Side-chain swaps in a nanobody against SRP9

The target is the signal recognition particle 9 kDa protein (SRP9) from Chromadorea, or possibly one domain of it. The site was a stretch of beta strand with neighboring helices and loops, a mixture of hydrophobic and charged surface. All structures and binding changes described here were computed, not observed in an experiment.

Target sequence: MTYFTNWEEFSKAVERLYASNPTRCRFVVKYEHKKGKMVLKMTDDVVCVQYGTDQLQDVKRLEKLTATLMRNIVAK

Starting nanobody: QVQLQESGGGLVQAGGSLRLSCVASGRIDSNMLLVWFRQAPGKERKFVAAILGIQLDYAESVKGRFTISRDNAKNTVHLQMNSLKPEDTAVYYCHSFLIDSVPFYWGKGTQVTVSS

Structure prediction before any mutation:
Amino acid sequence: MTYFTNWEEFSKAVERLYASNPTRCRFVVKYEHKKGKMVLKMTDDVVCVQYGTDQLQDVKRLEKLTATLMRNIVAK
Amino acid sequence: QVQLQESGGGLVQAGGSLRLSCVASGRIDSNMLLVWFRQAPGKERKFVAAILGIQLDYAESVKGRFTISRDNAKNTVHLQMNSLKPEDTAVYYCHSFLIDSVPFYWGKGTQVTVSS
């Protein structure tokens, strides 16, 4: 399990993980009470990558990331 | 797997109100993100409001007029829209940014039309 503090490194790790196992991946955004933060998690049940932020404005970054993931599924 | 369905749109005069609903077909954790977006014809989809646990956020253009809320008992998130303006006319979408063995897609949305 890898916890990222840098968005660009997190987003690259998410894209790589999803590309390798798209049907096994789960992505979720939750509020973590222990950390008091929004936590983004992508996992394929073997590898887990996480990113935490106290900035809800990161939703714009999240929309861009998920749009990129969707294009990679469709673009073949 | 979780699917979201938007409802509550319609035609309303400027100054009026509408209450949109986003109903989940699967279980949604009360601390999961839910976001309303809107898309006017020929324009890109824009952020409207988000709820994450107790945290709320709004686009500047809707602050003071729109309220996002969650009803965990009904697995539903609402968008109360007051003081509607013609520029609020759009298809409204709800989204959880959840991927769970199903491709990540936008729903059909619900049309809101505000006449002057």

Numbering runs sequentially along each chain rather than following an antibody scheme. At the start, the binder's CDR1 and CDR3 loops made backbone hydrogen bonds to target Phe27, Val29 and Tyr31. CDR2 lay against target Tyr31 and Leu56, while framework residues covered the helix bearing target Val59 and Glu63. Each trial was made from, and compared with, the working design, meaning the best one so far.

Trial 1 was N31D+L52I. In CDR1, Asn31 touched target Lys30 and shared a backbone hydrogen bond with target Tyr31. In CDR2, Leu52 rested against target Lys30, Tyr31, Met38 and Leu56. The pair improved predicted binding and became the working design. Asp31 kept the old contacts and added a hydrogen bond to target His33, while Ile52 additionally reached target Val29. Elsewhere, binder Leu33 met target Met38, and binder Ser101 bonded to the backbone of target Thr23. A better polar partner or a snugger branched side chain could have helped, but neither swap was tested alone.

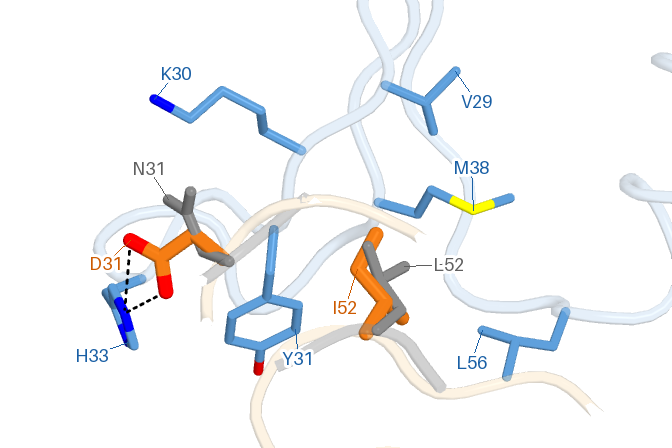
N31D+L52I beside target Val29, Lys30, Tyr31, His33, Met38 and Leu56, with old side chains gray, new ones orange and target residues blue. Here and below, any dashes link polar atoms that lie close in one sampled model; the text follows the consensus of the predictions, so the two can differ.

Trial 2 was Y105F in CDR3, where Tyr105 had no consistent contact with the target. This was probably a neutral change for predicted binding, and it was not kept. Phe105 touched target Met70, but that hydrophobic contact apparently added little.

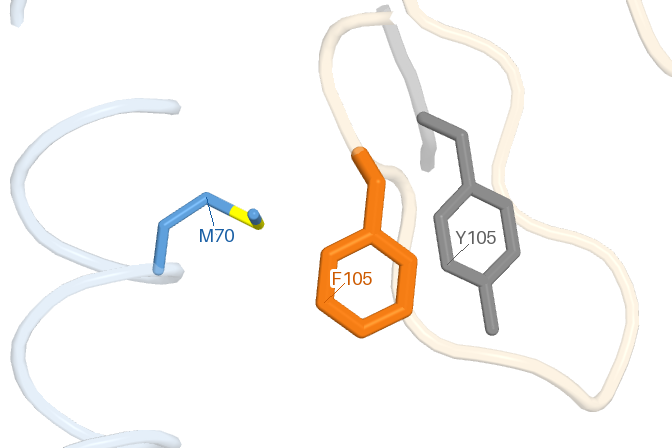
Y105F with target Met70.

Trial 3 was Q55K in CDR2, where Gln55 leaned on target Tyr31. Predicted engagement of the target strengthened, and the swap was carried forward. Lys55 leaned on the same ring, while binder Ser101 lost its hydrogen bonds to target Thr23 and Cys25. The contacts do not explain the gain, though a positive charge may have suited nearby target Asp54.

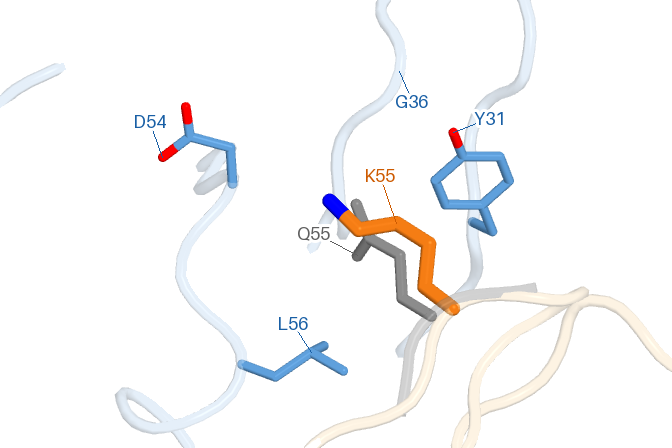
Q55K among target Tyr31, Gly36, Asp54 and Leu56.

Trial 4 was K55Q+I99P. Binder Lys55 touched target Tyr31, and Ile99 in CDR3 lay against target Phe27, sharing a backbone hydrogen bond with it. The variant was one to drop, predicted to bind far worse. It yielded no reliable bound structure. Proline lacks an amide hydrogen and restricts the backbone, so it may have disrupted strand pairing, although undoing the favorable lysine probably contributed too.

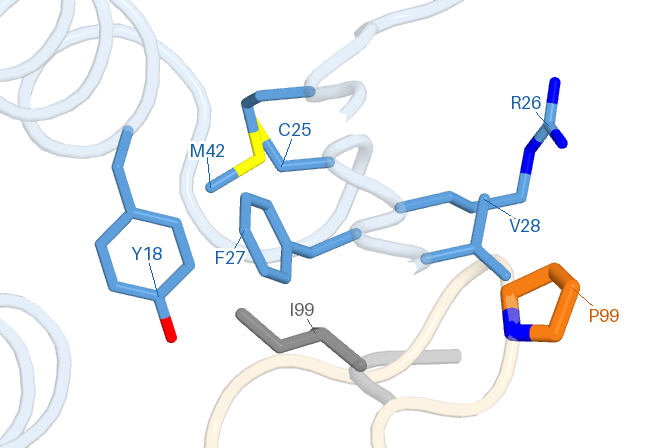
I99P laid onto the earlier design's pose, near target Tyr18, Cys25, Phe27 and Met42.

Trial 5 was I52T+F104I. Binder Ile52 nestled among target Val29, Lys30, Tyr31, Met38 and Leu56, whereas Phe104 in CDR3 only grazed target Met70. Applied to this binder, the pair was predicted to be severely detrimental. The nanobody could not be placed with confidence. A smaller, polar threonine plausibly suited that largely greasy patch poorly, but its effect cannot be separated from that of F104I.

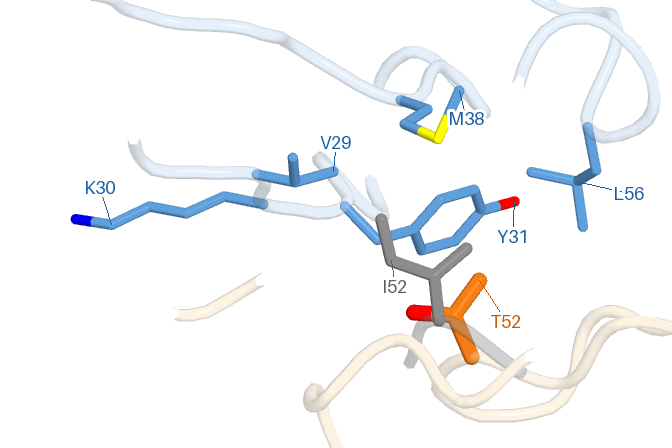
I52T with target Val29, Lys30, Tyr31, Met38 and Leu56.

For trial 6, consider F97L, which replaced a CDR3 ring lying across target Leu62, Glu63 and Thr66. It sharply worsened predicted binding, leaving no trustworthy pose to inspect. Leucine is also hydrophobic, so this lone swap suggests that the helix surface needed the size or flat shape of phenylalanine.

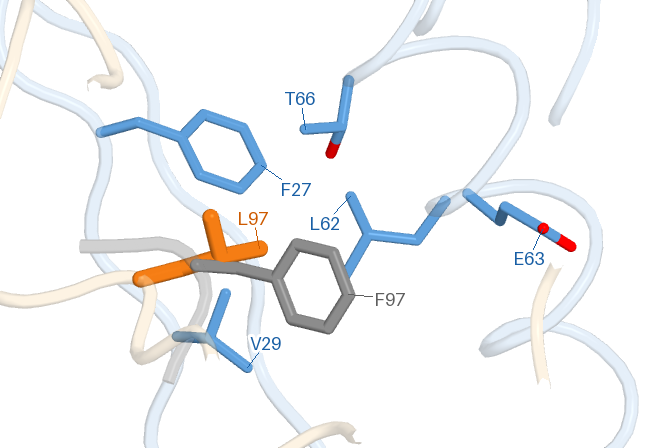
F97L near target Phe27, Val29, Leu62, Glu63 and Thr66.

Trial 7 was F97L+I99G, changing that same helix-facing ring along with the isoleucine paired to target Phe27. By the prediction, this was probably a worse binder, and it was set aside. The nanobody shifted, bringing Leu97 to target Val29 and Val59 and pairing the Gly99 backbone with target Val29. The framework gained contacts, including a salt bridge from binder Glu44 to target Lys64, but CDR1 lost its salt bridge to target Lys30 and backbone bond to target Tyr31. Glycine's flexibility may have allowed this alternative fit, making the loss milder than with F97L alone.

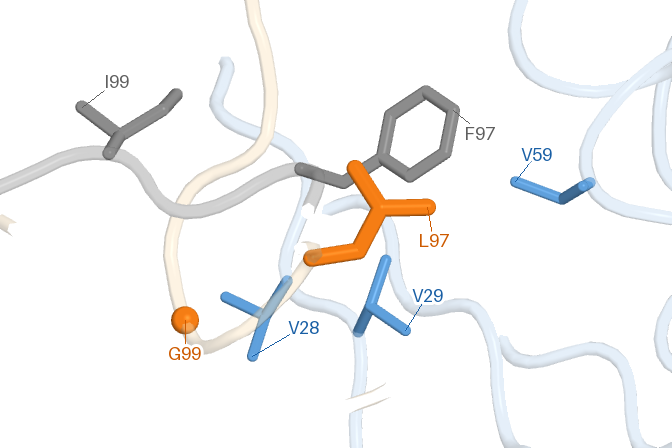
F97L+I99G with target Val28, Val29 and Val59, the old binder laid onto the new pose.

Trial 8 was K55R+D57N, both in CDR2. Lys55 contacted target Tyr31, while Asp57 touched target Leu56 and hydrogen-bonded to the backbone of target Gln57. Modelled engagement of the target waned. Arg55 kept the ring contact and added a bond to the backbone of target Asp54, while Asn57 retained only its contact with target Leu56. A charged aspartate is a strong acceptor for a backbone amide, so losing that bond may have outweighed anything arginine offered.

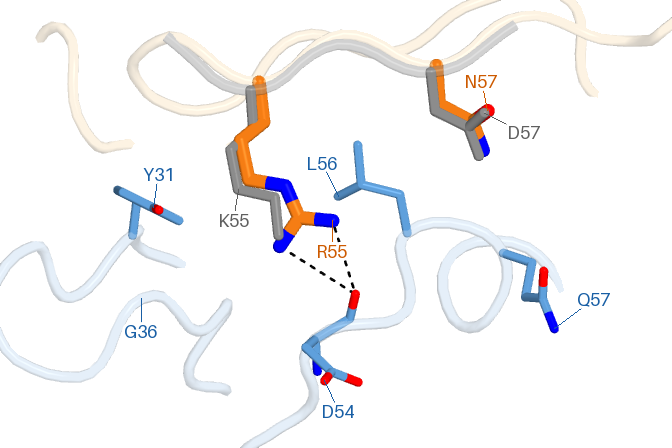
K55R+D57N beside target Tyr31, Asp54, Leu56 and Gln57.

Trial 9 was I99L+F104Q. Binder Ile99 held target Phe27 through packing and a backbone bond, and binder Phe104 brushed target Met70. This variant was a discard, with weaker predicted binding. Leu99 preserved both interactions, Gln104 made no lasting contact, and binder Ile54 picked up target Tyr31. Either the altered branching at 99 or the added polarity at 104 might have been responsible; the contacts do not settle it.

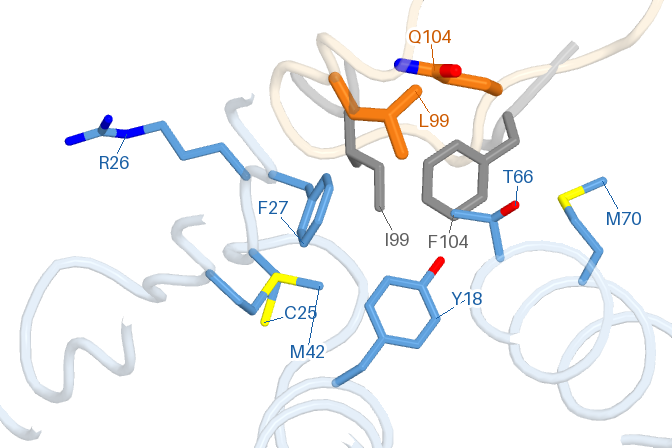
I99L+F104Q with target Tyr18, Phe27, Met42, Thr66 and Met70.

Trial 10 was P103A in CDR3, where Pro103 sat against target Met70. In this binder, the swap was predicted to be detrimental to binding. Ala103 had no persistent partner, and binder Ile52 lost touch with target Val29. Proline probably supplied both a hydrophobic surface and a useful constraint on the loop.

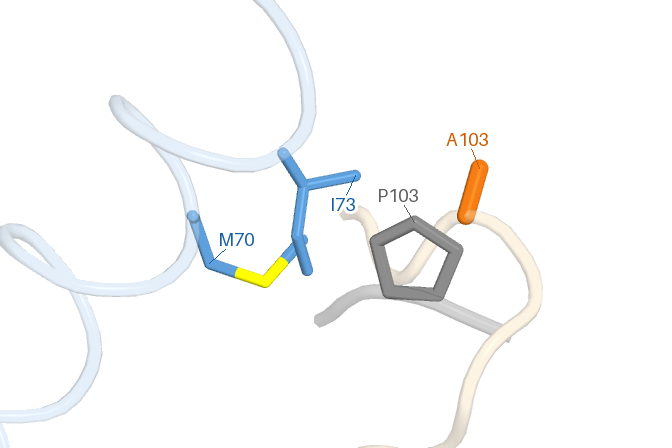
P103A near target Met70 and Ile73.

For trial 11, take D31V+L33W in CDR1. Asp31 hydrogen-bonded to target Tyr31 and His33, while Leu33 paired with the backbone of target Val29 and fitted among target Val29, Met38 and Val59. Together the swaps made predicted binding much worse, and no convincing complex emerged. Tryptophan may have been too bulky for that space, and a valine side chain cannot hydrogen-bond, so either could have hurt.

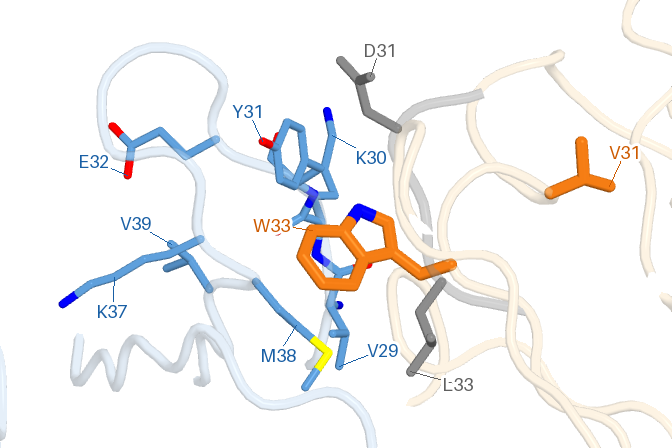
D31V+L33W laid onto the earlier design's pose, with target Val29, Lys30, Tyr31 and Met38.

Trial 12 was F97Y, adding a hydroxyl to the binder ring that covered target Leu62, Glu63 and Thr66. The computed verdict was a probably weaker binder. Tyr97 touched target Phe27, Leu62 and Thr66 but no longer Glu63, and binder Leu33 lost target Met38. Accommodating a polar group near hydrophobic residues may have nudged the ring out of position.

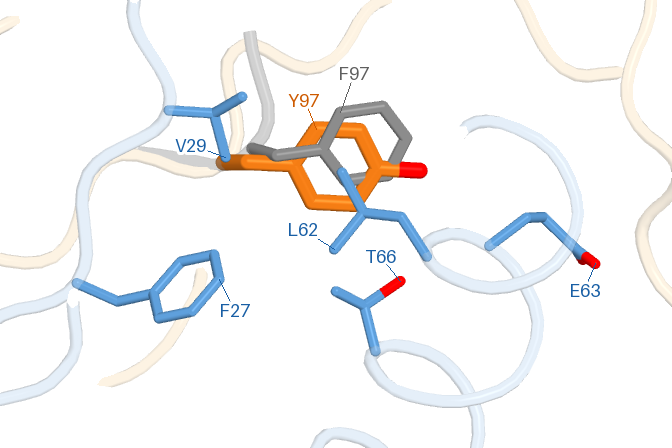
F97Y among target Phe27, Val29, Leu62, Glu63 and Thr66.

Trial 13 was I99W, at the CDR3 isoleucine whose steady partner was target Phe27. Predicted engagement of the target intensified, and this became the working design. Trp99 kept the backbone bond and spread across target Tyr18, Cys25, Phe27, Met42 and Leu69. Binder Phe47 and Tyr58 also gained contact with target Gln57, and binder Asp100 with target Arg26. CDR1 gave up its salt bridge and a packing contact to target Lys30, plus its backbone bond to target Val29. The large indole likely filled a hydrophobic hollow between strand and helices well enough to cover those losses.

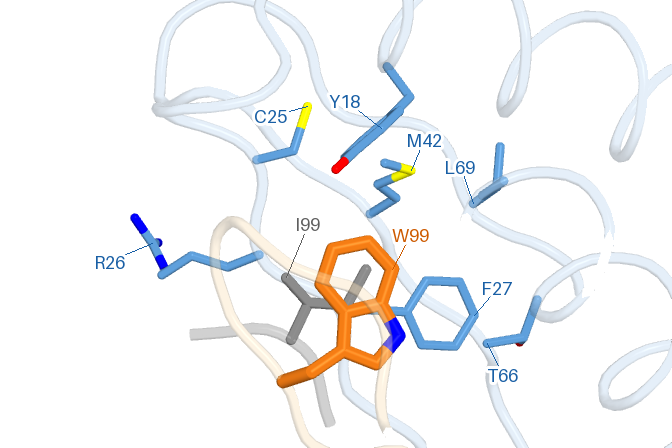
I99W with target Tyr18, Cys25, Phe27, Met42 and Leu69.

Trial 14 was F104L, with binder Phe104 now resting on target Thr66. The variant brought no gain and no loss in predicted binding, so the working design stood. Leu104 only skimmed that threonine, suggesting that the ring's contact had been worth little.

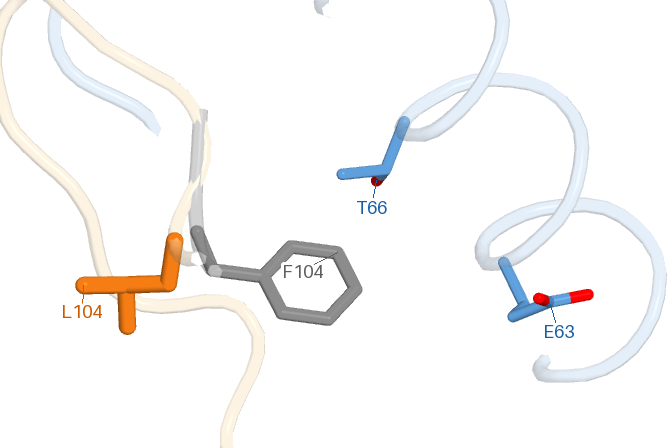
F104L beside target Glu63 and Thr66.

Trial 15 was S101Y+F104G in CDR3. Ser101 made backbone hydrogen bonds to target Tyr18 and Cys25, and both touched and hydrogen-bonded to target Thr23. Binder Phe104 lay on target Thr66. Applied together, the swaps were predicted to be beneficial, and both were kept. Tyr101 lost the hydrogen bond to target Thr23 but retained the other contacts. Gly104 lightly brushed target Thr66 and Met70, and binder Leu33 regained its backbone bond to target Val29. Tyrosine may have covered the target loop better, or glycine may have let CDR3 settle, but neither can take the credit alone.

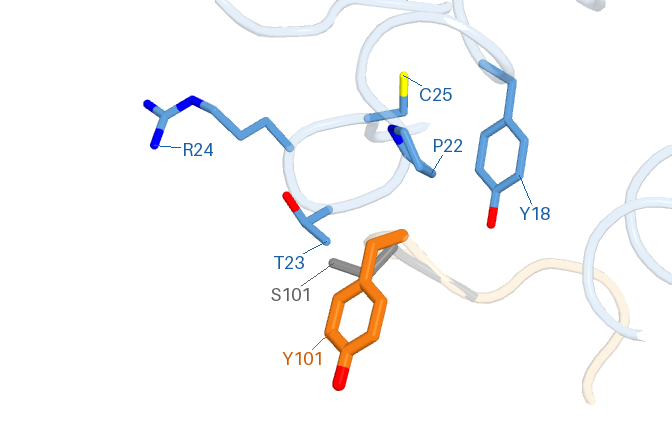
S101Y near target Tyr18, Pro22, Thr23, Arg24 and Cys25.

For trial 16, consider Y105F again, with binder Tyr105 still making no regular target contact. The swap left predicted binding about where it was and was not adopted. Phe105 found no partner either, so the hydroxyl appeared unimportant in both backgrounds.

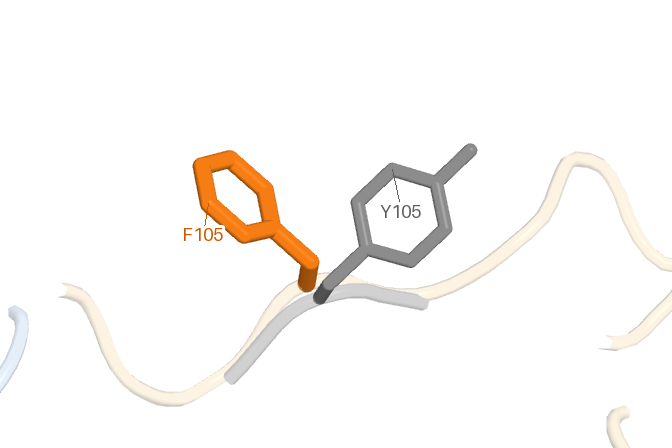
Y105F, with no target residue close enough to draw.

Trial 17 was L56T+F97L. The binder's Leu56, in CDR2, made glancing contact with the target's own Leu56, and binder Phe97 pressed against target Leu62 and Glu63. The prediction pointed to a far worse binder, with no dependable pose. That echoed F97L alone, making it the likelier cause, although the effect of L56T remained unknown.

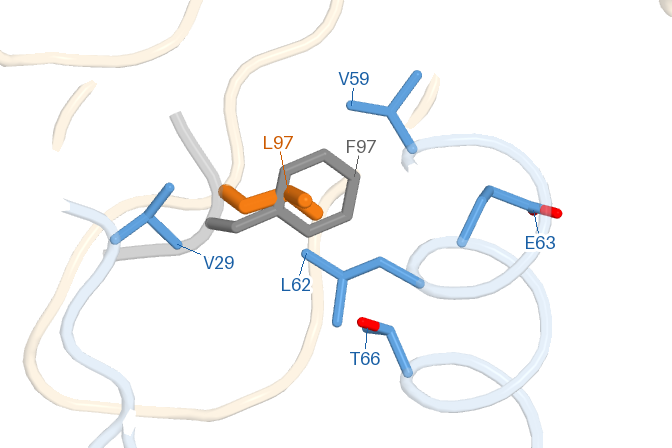
F97L with target Val29, Val59, Leu62, Glu63 and Thr66.

The best design overall came from trial 15 and carried N31D+L52I+Q55K+I99W+S101Y+F104G. It was predicted to bind far better than the start, with moderate confidence in the modelled interface.

Final nanobody: QVQLQESGGGLVQAGGSLRLSCVASGRIDSDMLLVWFRQAPGKERKFVAAIIGIKLDYAESVKGRFTISRDNAKNTVHLQMNSLKPEDTAVYYCHSFLWDYVPGYWGKGTQVTVSS

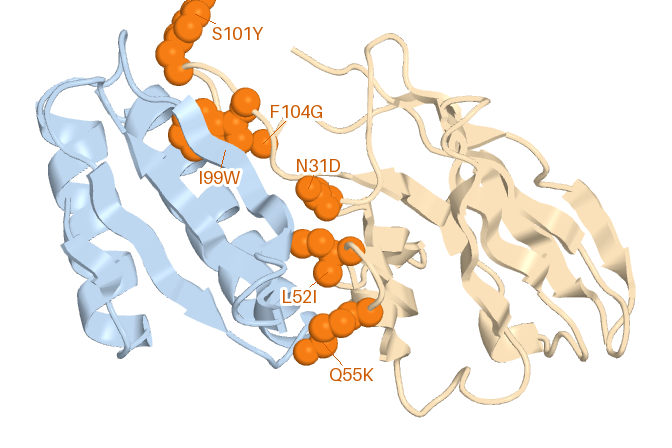
The whole final complex, target pale blue and binder pale orange, with side chains that differ from the start as orange spheres.

For this target, the predictions favored backbone pairing along target Cys25, Phe27, Val29 and Tyr31, supplied by binder positions 101, 99, 33 and 31, with well-fitted hydrophobic side chains alongside. Single swaps gave the clearest preferences on the binder: a large aromatic tryptophan at 99, phenylalanine at 97 against the helix, proline at 103 by target Met70, and lysine over glutamine at 55. Paired swaps gave less direct support to hydrogen-bonding aspartates at 31 and 57, medium aliphatic residues at 33 and 52, and Tyr101 together with Gly104. Framework Phe37, Phe47 and Trp106 covered more of the helix, and binder Glu44 formed a salt bridge with target Lys64, though none of these was varied.

The predictions argued against leucine or tyrosine at binder position 97 and alanine at 103. With less certainty, they also disfavored proline at 99, a polar residue at 52 and great bulk at 33. Conservative swaps made alone at 104 and 105 changed little. The favored approach was to preserve the strand pairing and the phenylalanine on the helix while filling the hydrophobic space beside target Phe27.